# Sequence changes in a minibinder against a bacterial protein tyrosine phosphatase

The target is a bacterial protein tyrosine phosphatase.

Target sequence: MEKPYQALVEDRIFFGGAKDVDQMVTNEGVEVVVDLREEAEACASNSTEVKWIQIPLGDNSEEPEAELFRSAIQEVVQAYRDGKKVAFHCGGGKGRTGTVAVGTLKELGLAKTLEEAEQQAKAIRPIIAVKPKQWESLRAIYGE

Starting minibinder sequence: SFDLPRRIRRLLRRLFREFRRLLRLILRGQGTREVRRQFRRTRHRLIMAFLEGQREQADAFRAALQRVKSERDVDATYRYYV

This is the structural model for those sequences.
């Protein structure tokens, strides 16, 4: 069976849904978990060794959440630049996760535009689906 | 205590008051979905404000805030970090 999570960048940045977090920690050695769920009360991993960073993004927020998405992208990128393996996720690994994936590729300069970043991220995890308000947040962050 | 800019210390004080207020609602059984949402967002704002003023201890501060279960925990965290 194919893995339910994917590597976004090298063997260093991973993404998926909440059900995938234990596997990302166990299989890949993820040290930092960026949890994109405002609804979470605890890390989805059973490990006590991972650094749990909650960014309390709404699943279907009626408002753009640019500052929270900026925070999430910066935590992922900072962990990567610090030499750590990092995973980010929401519930299903689609909307909030897709948005942070696009932003991460843009922030690291691996894509020249948000559209190119989305194409790259979808090629890796086809089920991501950036919602209109999430796109609005990305455009606010990156000026596109 | 840590060497925090005055602006950051004032912001943390304001955010801690809101954090305590929201926790109190939760502890009284008045923790609606919206109250719990605001509690977690206020916690995030506390962490980001502290990180701007003191990066070295930000991980410890985050962990302390995530362990808060009572108003006593809030007071202890405030006194130690602010």

All structures and binding effects described here are computed predictions that await experimental testing.

## 1. Arg43Met

Arg43Met, in binder helix 2, makes the modelled interaction much weaker than that of the starting sequence, which serves as the parent. The arginine hydrogen-bonds to target Gln54, and with methionine the binder cannot be placed reliably. Methionine lacks the donor groups for this bond, which may explain the loss.

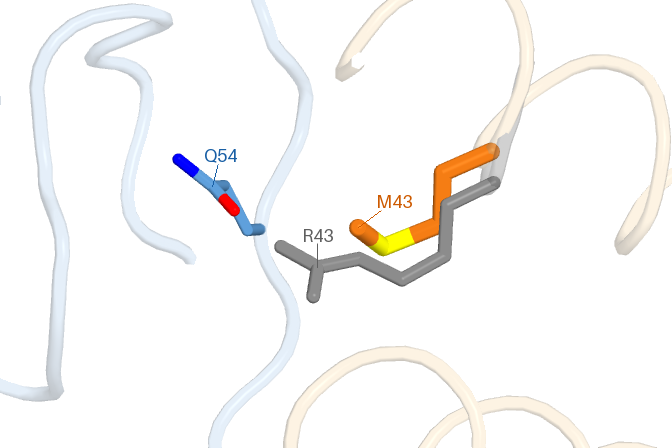
Arg43Met beside target Gln54, with the old side chain gray, the new one orange and the target blue. Only one of the repeated predictions is pictured each time, with dashes for its possible hydrogen bonds; the discussion ignores those that don't recur across predictions.

## 2. Arg33Met/Arg40Glu/Arg55Glu

With Arg33Met/Arg40Glu/Arg55Glu, the modelled interaction weakens sharply and the binding mode becomes uncertain. In the parent sequence, Arg33 has no stable contact and Arg55 only grazes target Gln78, but Arg40 bonds to the backbone of target Glu38 and pairs with Glu41. Repulsion between Glu40 and this acidic loop is plausible, although that change is not tested alone.

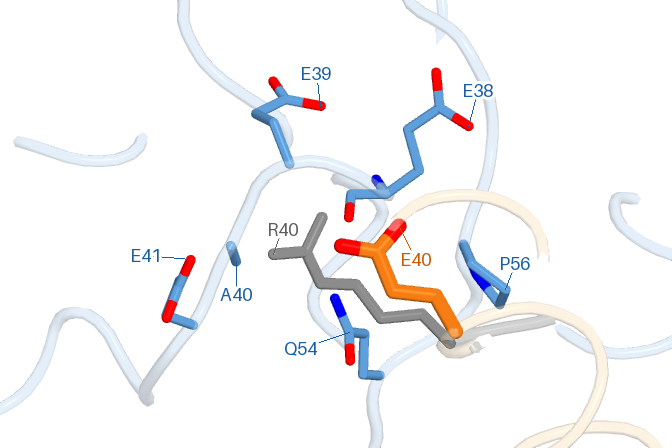
Arg40Glu overlaid on the parent pose, near target Glu38, Glu39 and Glu41.

## 3. Asp59Asn

Asp59Asn, in helix 3, gives a far weaker modelled interaction. The aspartate rests against target Lys51 and forms a salt bridge with it, whereas the asparagine design has no dependable placement. Since the two side chains are similar in size, the negative charge probably matters.

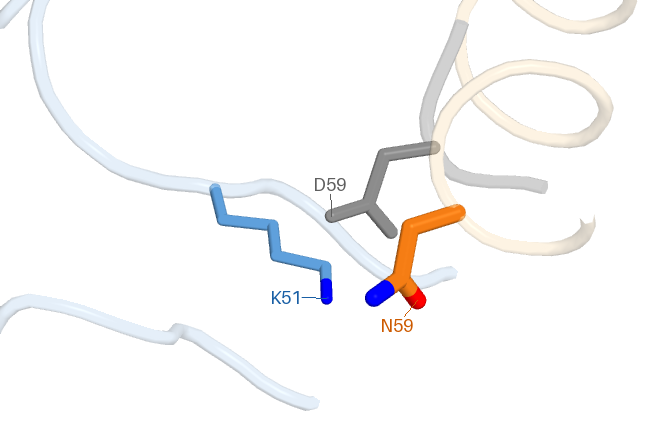
Asp59Asn beside target Lys51.

## 4. Arg37Glu/Arg40Lys/Arg55Asp

The modelled interaction gets much weaker with Arg37Glu/Arg40Lys/Arg55Asp, and no clear complex emerges. Binder Arg37 forms a salt bridge with target Glu38, which glutamate would be expected to repel. Lys40 keeps its charge but offers fewer hydrogen-bond donors than arginine, and Asp55 reverses a peripheral charge. Their contributions cannot be separated.

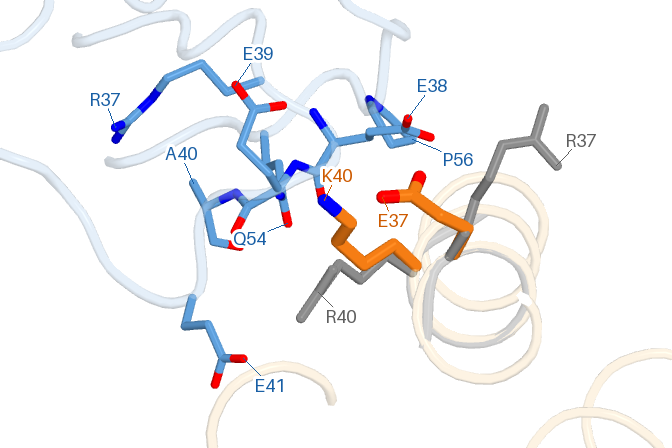
Arg40Lys and Arg37Glu overlaid on the parent pose, near target Glu38 and Glu41.

## 5. Gln38Leu/Gln57Lys

Gln38Leu/Gln57Lys leaves the modelled interaction essentially unchanged. Neither binder position holds a steady contact before or after. A hydrogen bond appears between binder His44 and target Ser71 without evident benefit, and the parent sequence is retained.

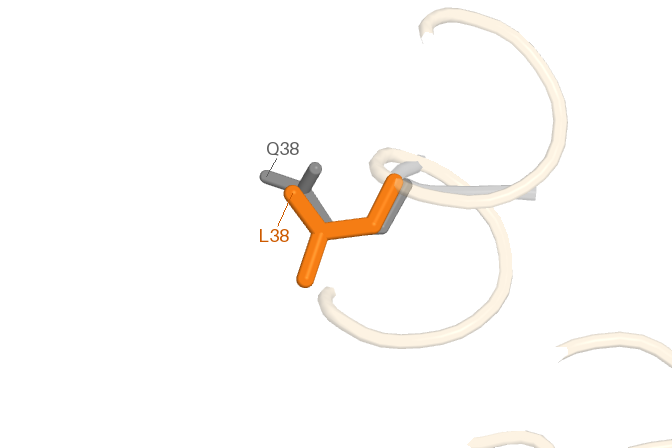
Gln38Leu, with no target residue close enough to draw.

## 6. Arg41Gly/Met48Leu

A large weakening of the modelled interaction follows Arg41Gly/Met48Leu, leaving the binder's position unresolved. In helix 2, Arg41 forms salt bridges with target Glu38 and Glu65, lies against Pro56 and bonds to its backbone, while binder Met48 only brushes the target. Glycine removes that well-connected arginine side chain and may loosen the helix, making it the likelier cause.

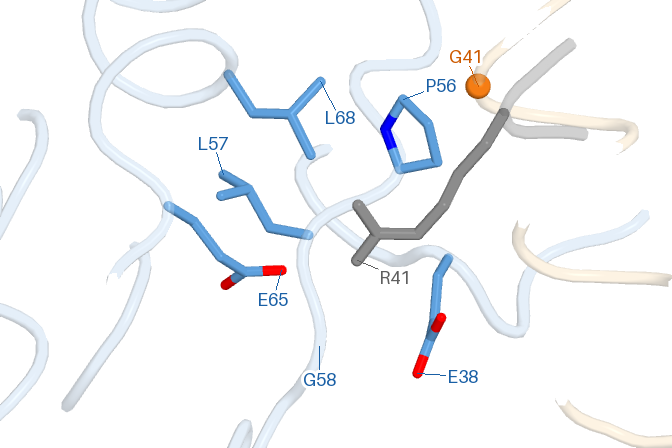
Arg41Gly among target Glu38, Pro56 and Glu65.

## 7. Arg41Ile/His44Trp/Arg62Val

Arg41Ile/His44Trp/Arg62Val greatly weakens the modelled interaction and yields no trustworthy pose. Isoleucine cannot reproduce the polar contacts of Arg41, nor valine the salt bridge from Arg62 to target Glu75. Tryptophan also adds bulk where His44 meets target Pro56 and Leu68. Any of these could contribute.

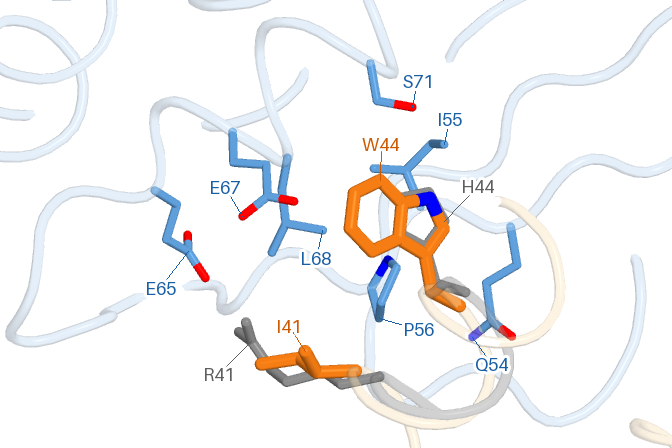
His44Trp and Arg41Ile near target Pro56, Glu65 and Leu68.

## 8. Arg41Leu/Asp59Tyr

The modelled interaction is weaker with Arg41Leu/Asp59Tyr. Leu41 touches target Leu68, while Tyr59 lies against target Lys51 and bonds to the Trp52 backbone. Elsewhere in the binder, Arg40 and His44 gain contacts, and Arg37 loses its packing against target Glu38. The new contacts apparently do not make up for the salt bridges lost at both changed positions.

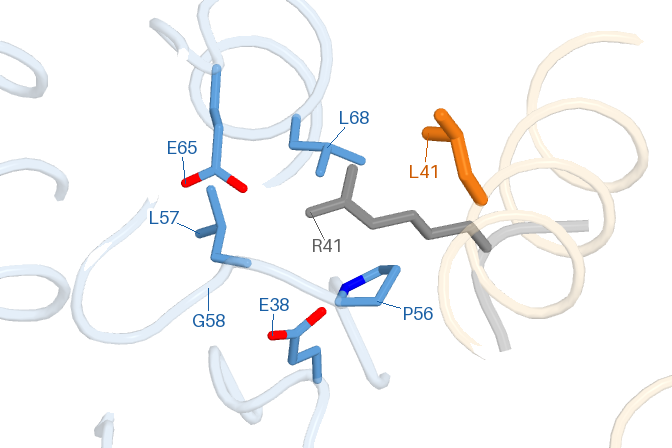
Arg41Leu near target Glu38, Glu65 and Leu68.

## 9. His44Tyr

His44Tyr holds the modelled interaction at about the same strength, and is not carried forward. Tyrosine keeps the histidine's contacts with target Pro56 and Leu68, reaches Ile55 and hydrogen-bonds to Ser71. This largely nonpolar patch seems to accept a larger ring, although the added contacts bring no clear gain.

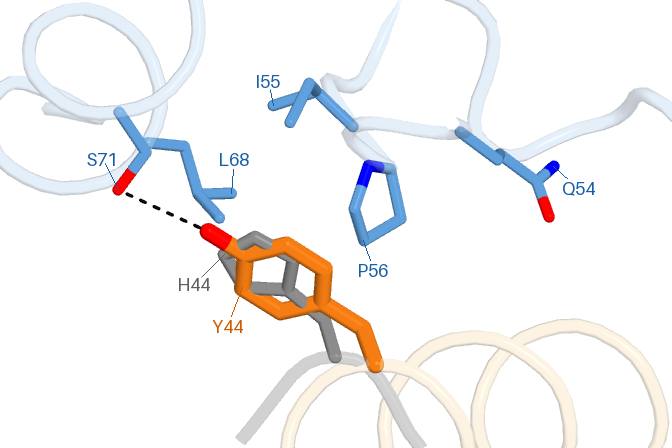
His44Tyr beside target Ile55, Pro56, Leu68 and Ser71.

## 10. Arg41Phe/Gln66His

Arg41Phe/Gln66His produces a weaker modelled interaction, with uncertain geometry. Phenylalanine cannot supply the salt bridges of Arg41, and histidine may disturb the fit of binder position 66 against target Trp52. The result is consistent with a need for arginine at 41, without isolating it.

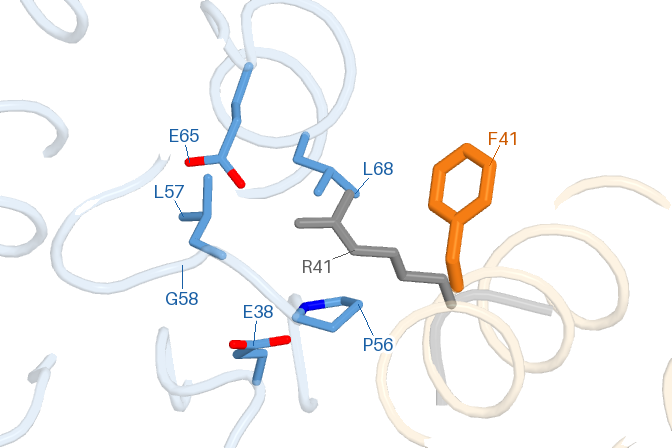
Arg41Phe near target Glu38, Pro56 and Glu65.

## 11. Arg40His/His44Phe

With Arg40His/His44Phe, the modelled interaction gets stronger, and this design becomes the parent sequence. His40 keeps the hydrogen bond to the target Glu38 backbone but gives up the salt bridge to Glu41. Phe44 contacts target Ile55 and Ser71 as well as Pro56 and Leu68, and binder Gln66 gains a bond to the target Trp52 backbone. A nonpolar ring may suit the patch under position 44 better than histidine does, but either change could account for the gain.

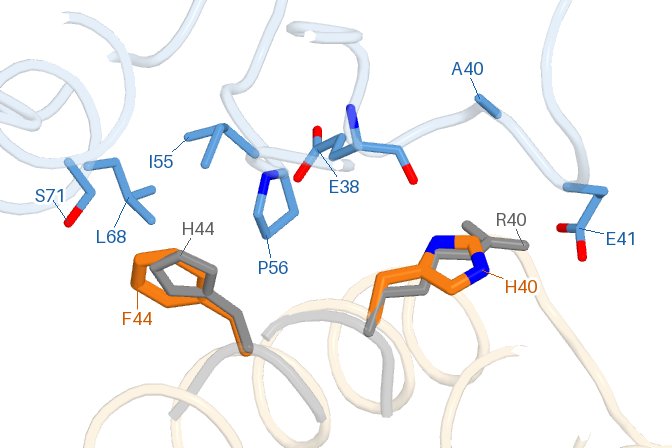
Arg40His and His44Phe with target Glu38, Glu41, Ile55, Pro56 and Leu68.

## 12. Arg28Ser/Ala63Leu/Arg79Asp

Arg28Ser/Ala63Leu/Arg79Asp strengthens the modelled interaction, and all three changes enter the parent sequence. These positions, in helices 1, 3 and 4, make no persistent target contact in either design. Binder His40 gains a hydrogen bond to target Glu41, but the contacts offer no direct explanation.

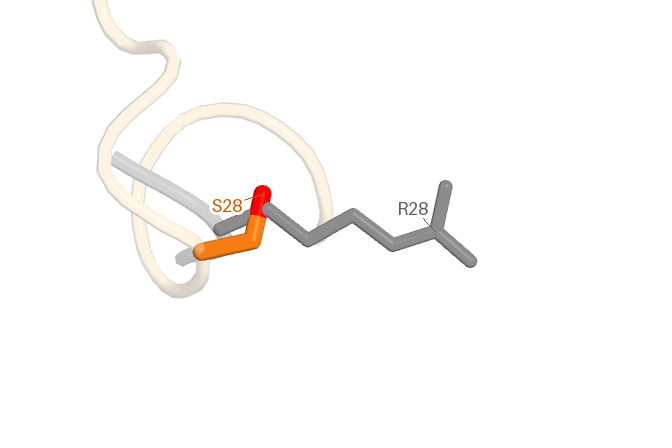
Arg28Ser, with no target residue near enough to show.

## 13. Phe19Tyr/His40Arg/Leu46Ile

The modelled interaction becomes far weaker with Phe19Tyr/His40Arg/Leu46Ile. Binder positions 19 and 46 remain without steady target contacts. Arg40 keeps the bond to the target Glu38 backbone and leans on Glu38 and Glu39, losing the histidine's contacts with Glu41 and Gln54. This suggests a preference for histidine, though the other changes may affect the binder's own packing.

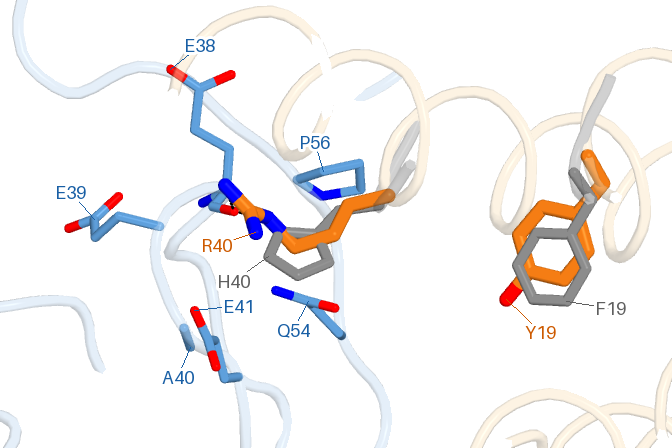
His40Arg and Phe19Tyr, with target Glu38, Glu39, Glu41 and Gln54.

## 14. Arg41Trp/Phe44Ile

Arg41Trp/Phe44Ile leaves the modelled interaction much weaker and the complex poorly defined. Tryptophan lacks the charge that pairs Arg41 with target Glu38 and Glu65. Isoleucine, smaller and branched, may cover target Pro56 and Leu68 less well than the phenyl ring.

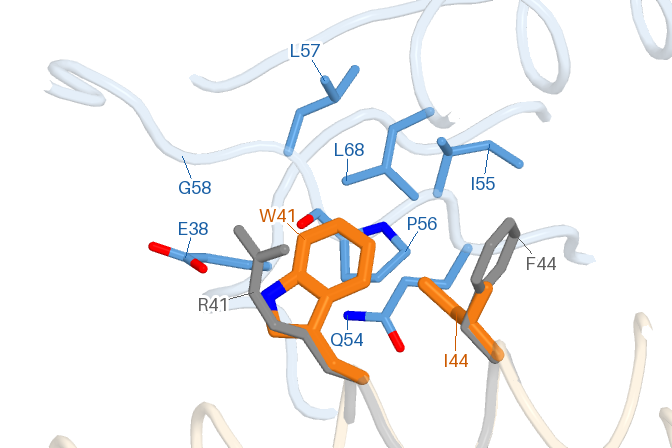
Arg41Trp and Phe44Ile overlaid on the parent pose, near target Glu38, Pro56 and Leu68.

## 15. Met48Gln

A stronger modelled interaction results from Met48Gln, which joins the parent sequence. Both side chains only skim target Ser71, so the contacts do not explain the gain. A polar amide may simply suit the edge of the interface better.

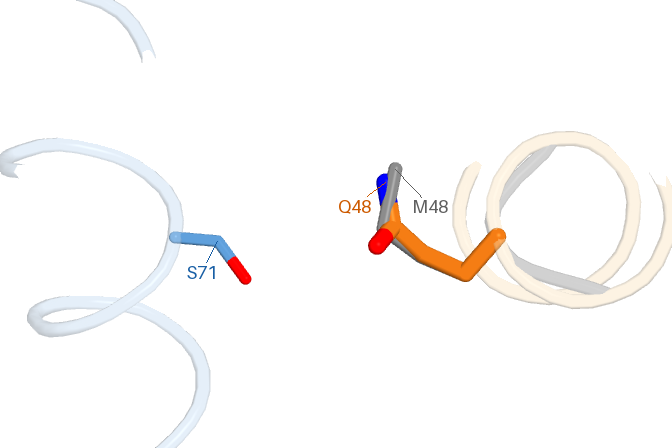
Met48Gln beside target Ser71.

## 16. Arg37Glu/Gln38Phe/Phe44Leu

Under Arg37Glu/Gln38Phe/Phe44Leu, the modelled interaction weakens greatly and no reliable arrangement is found. Glu37 replaces a salt bridge to target Glu38 with like charges, and Leu44 removes the ring covering target Ile55, Pro56, Leu68 and Ser71. Both are plausible causes, whereas binder Gln38 has no steady contact to lose.

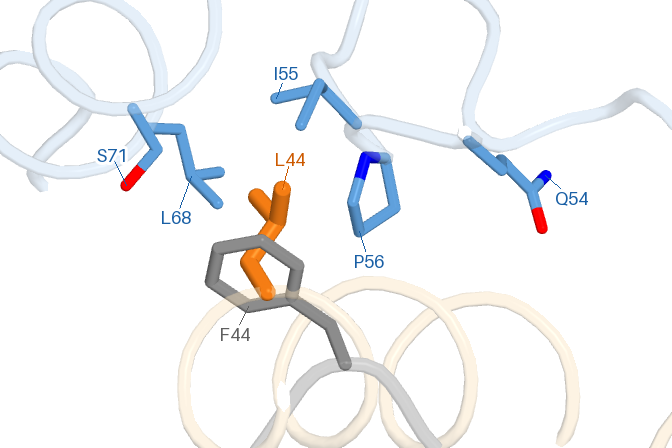
Phe44Leu overlaid on the parent pose, beside target Ile55, Pro56, Leu68 and Ser71.

## 17. His40Lys

His40Lys makes the modelled interaction weaker. Lysine bonds to the backbone of target Glu38 and Ala40 and forms a salt bridge with Glu41. However, the histidine's packing against target Gln54 disappears, as does the bridge from binder Arg36 to Glu41. Lysine may therefore displace an existing charge partner instead of adding one.

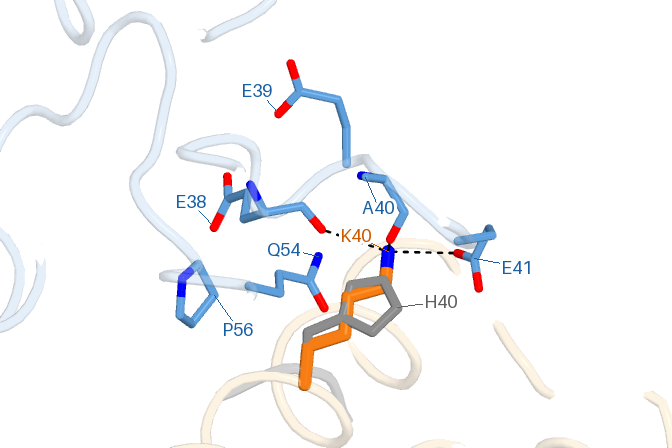
His40Lys near target Glu38, Ala40, Glu41 and Gln54.

## The final design and what the predictions favor

The best design is design 15, which carries Arg28Ser/Arg40His/His44Phe/Met48Gln/Ala63Leu/Arg79Asp. Its modelled interaction is far stronger than that of the starting sequence, and its interface is predicted with confidence.

Final sequence: SFDLPRRIRRLLRRLFREFRRLLRLILSGQGTREVRRQFHRTRFRLIQAFLEGQREQADAFRLALQRVKSERDVDATYDYYV

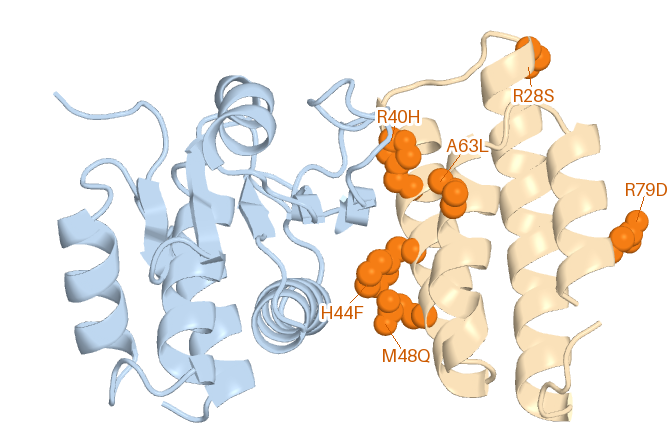
The final complex, with the target pale blue, the binder pale orange and side chains that differ from the start as orange spheres.

The predictions favor a binder that surrounds an aromatic contact with complementary charges and hydrogen bonds. On helix 2, Phe44 covers target Ile55, Pro56, Leu68 and Ser71, and tyrosine is tolerated there in the starting sequence. Arg36 and Arg37 pair with target Glu41 and Glu38, Arg41 lies against Pro56, and Arg43 bonds to Gln54. At binder position 40, histidine is preferred to lysine and possibly arginine, while peripheral position 48 favors glutamine over methionine. On helix 3, Asp59 and Arg62 pair with target Lys51 and Glu75, and the Gln66 amide bonds to the Trp52 backbone.

The clearest changes to avoid are those that remove the hydrogen-bond donor at 43 or the negative charge at 59. Combined changes also argue, less directly, against acidic residues at 37 or 40, glycine or hydrophobic residues at 41, and aliphatic side chains at 44.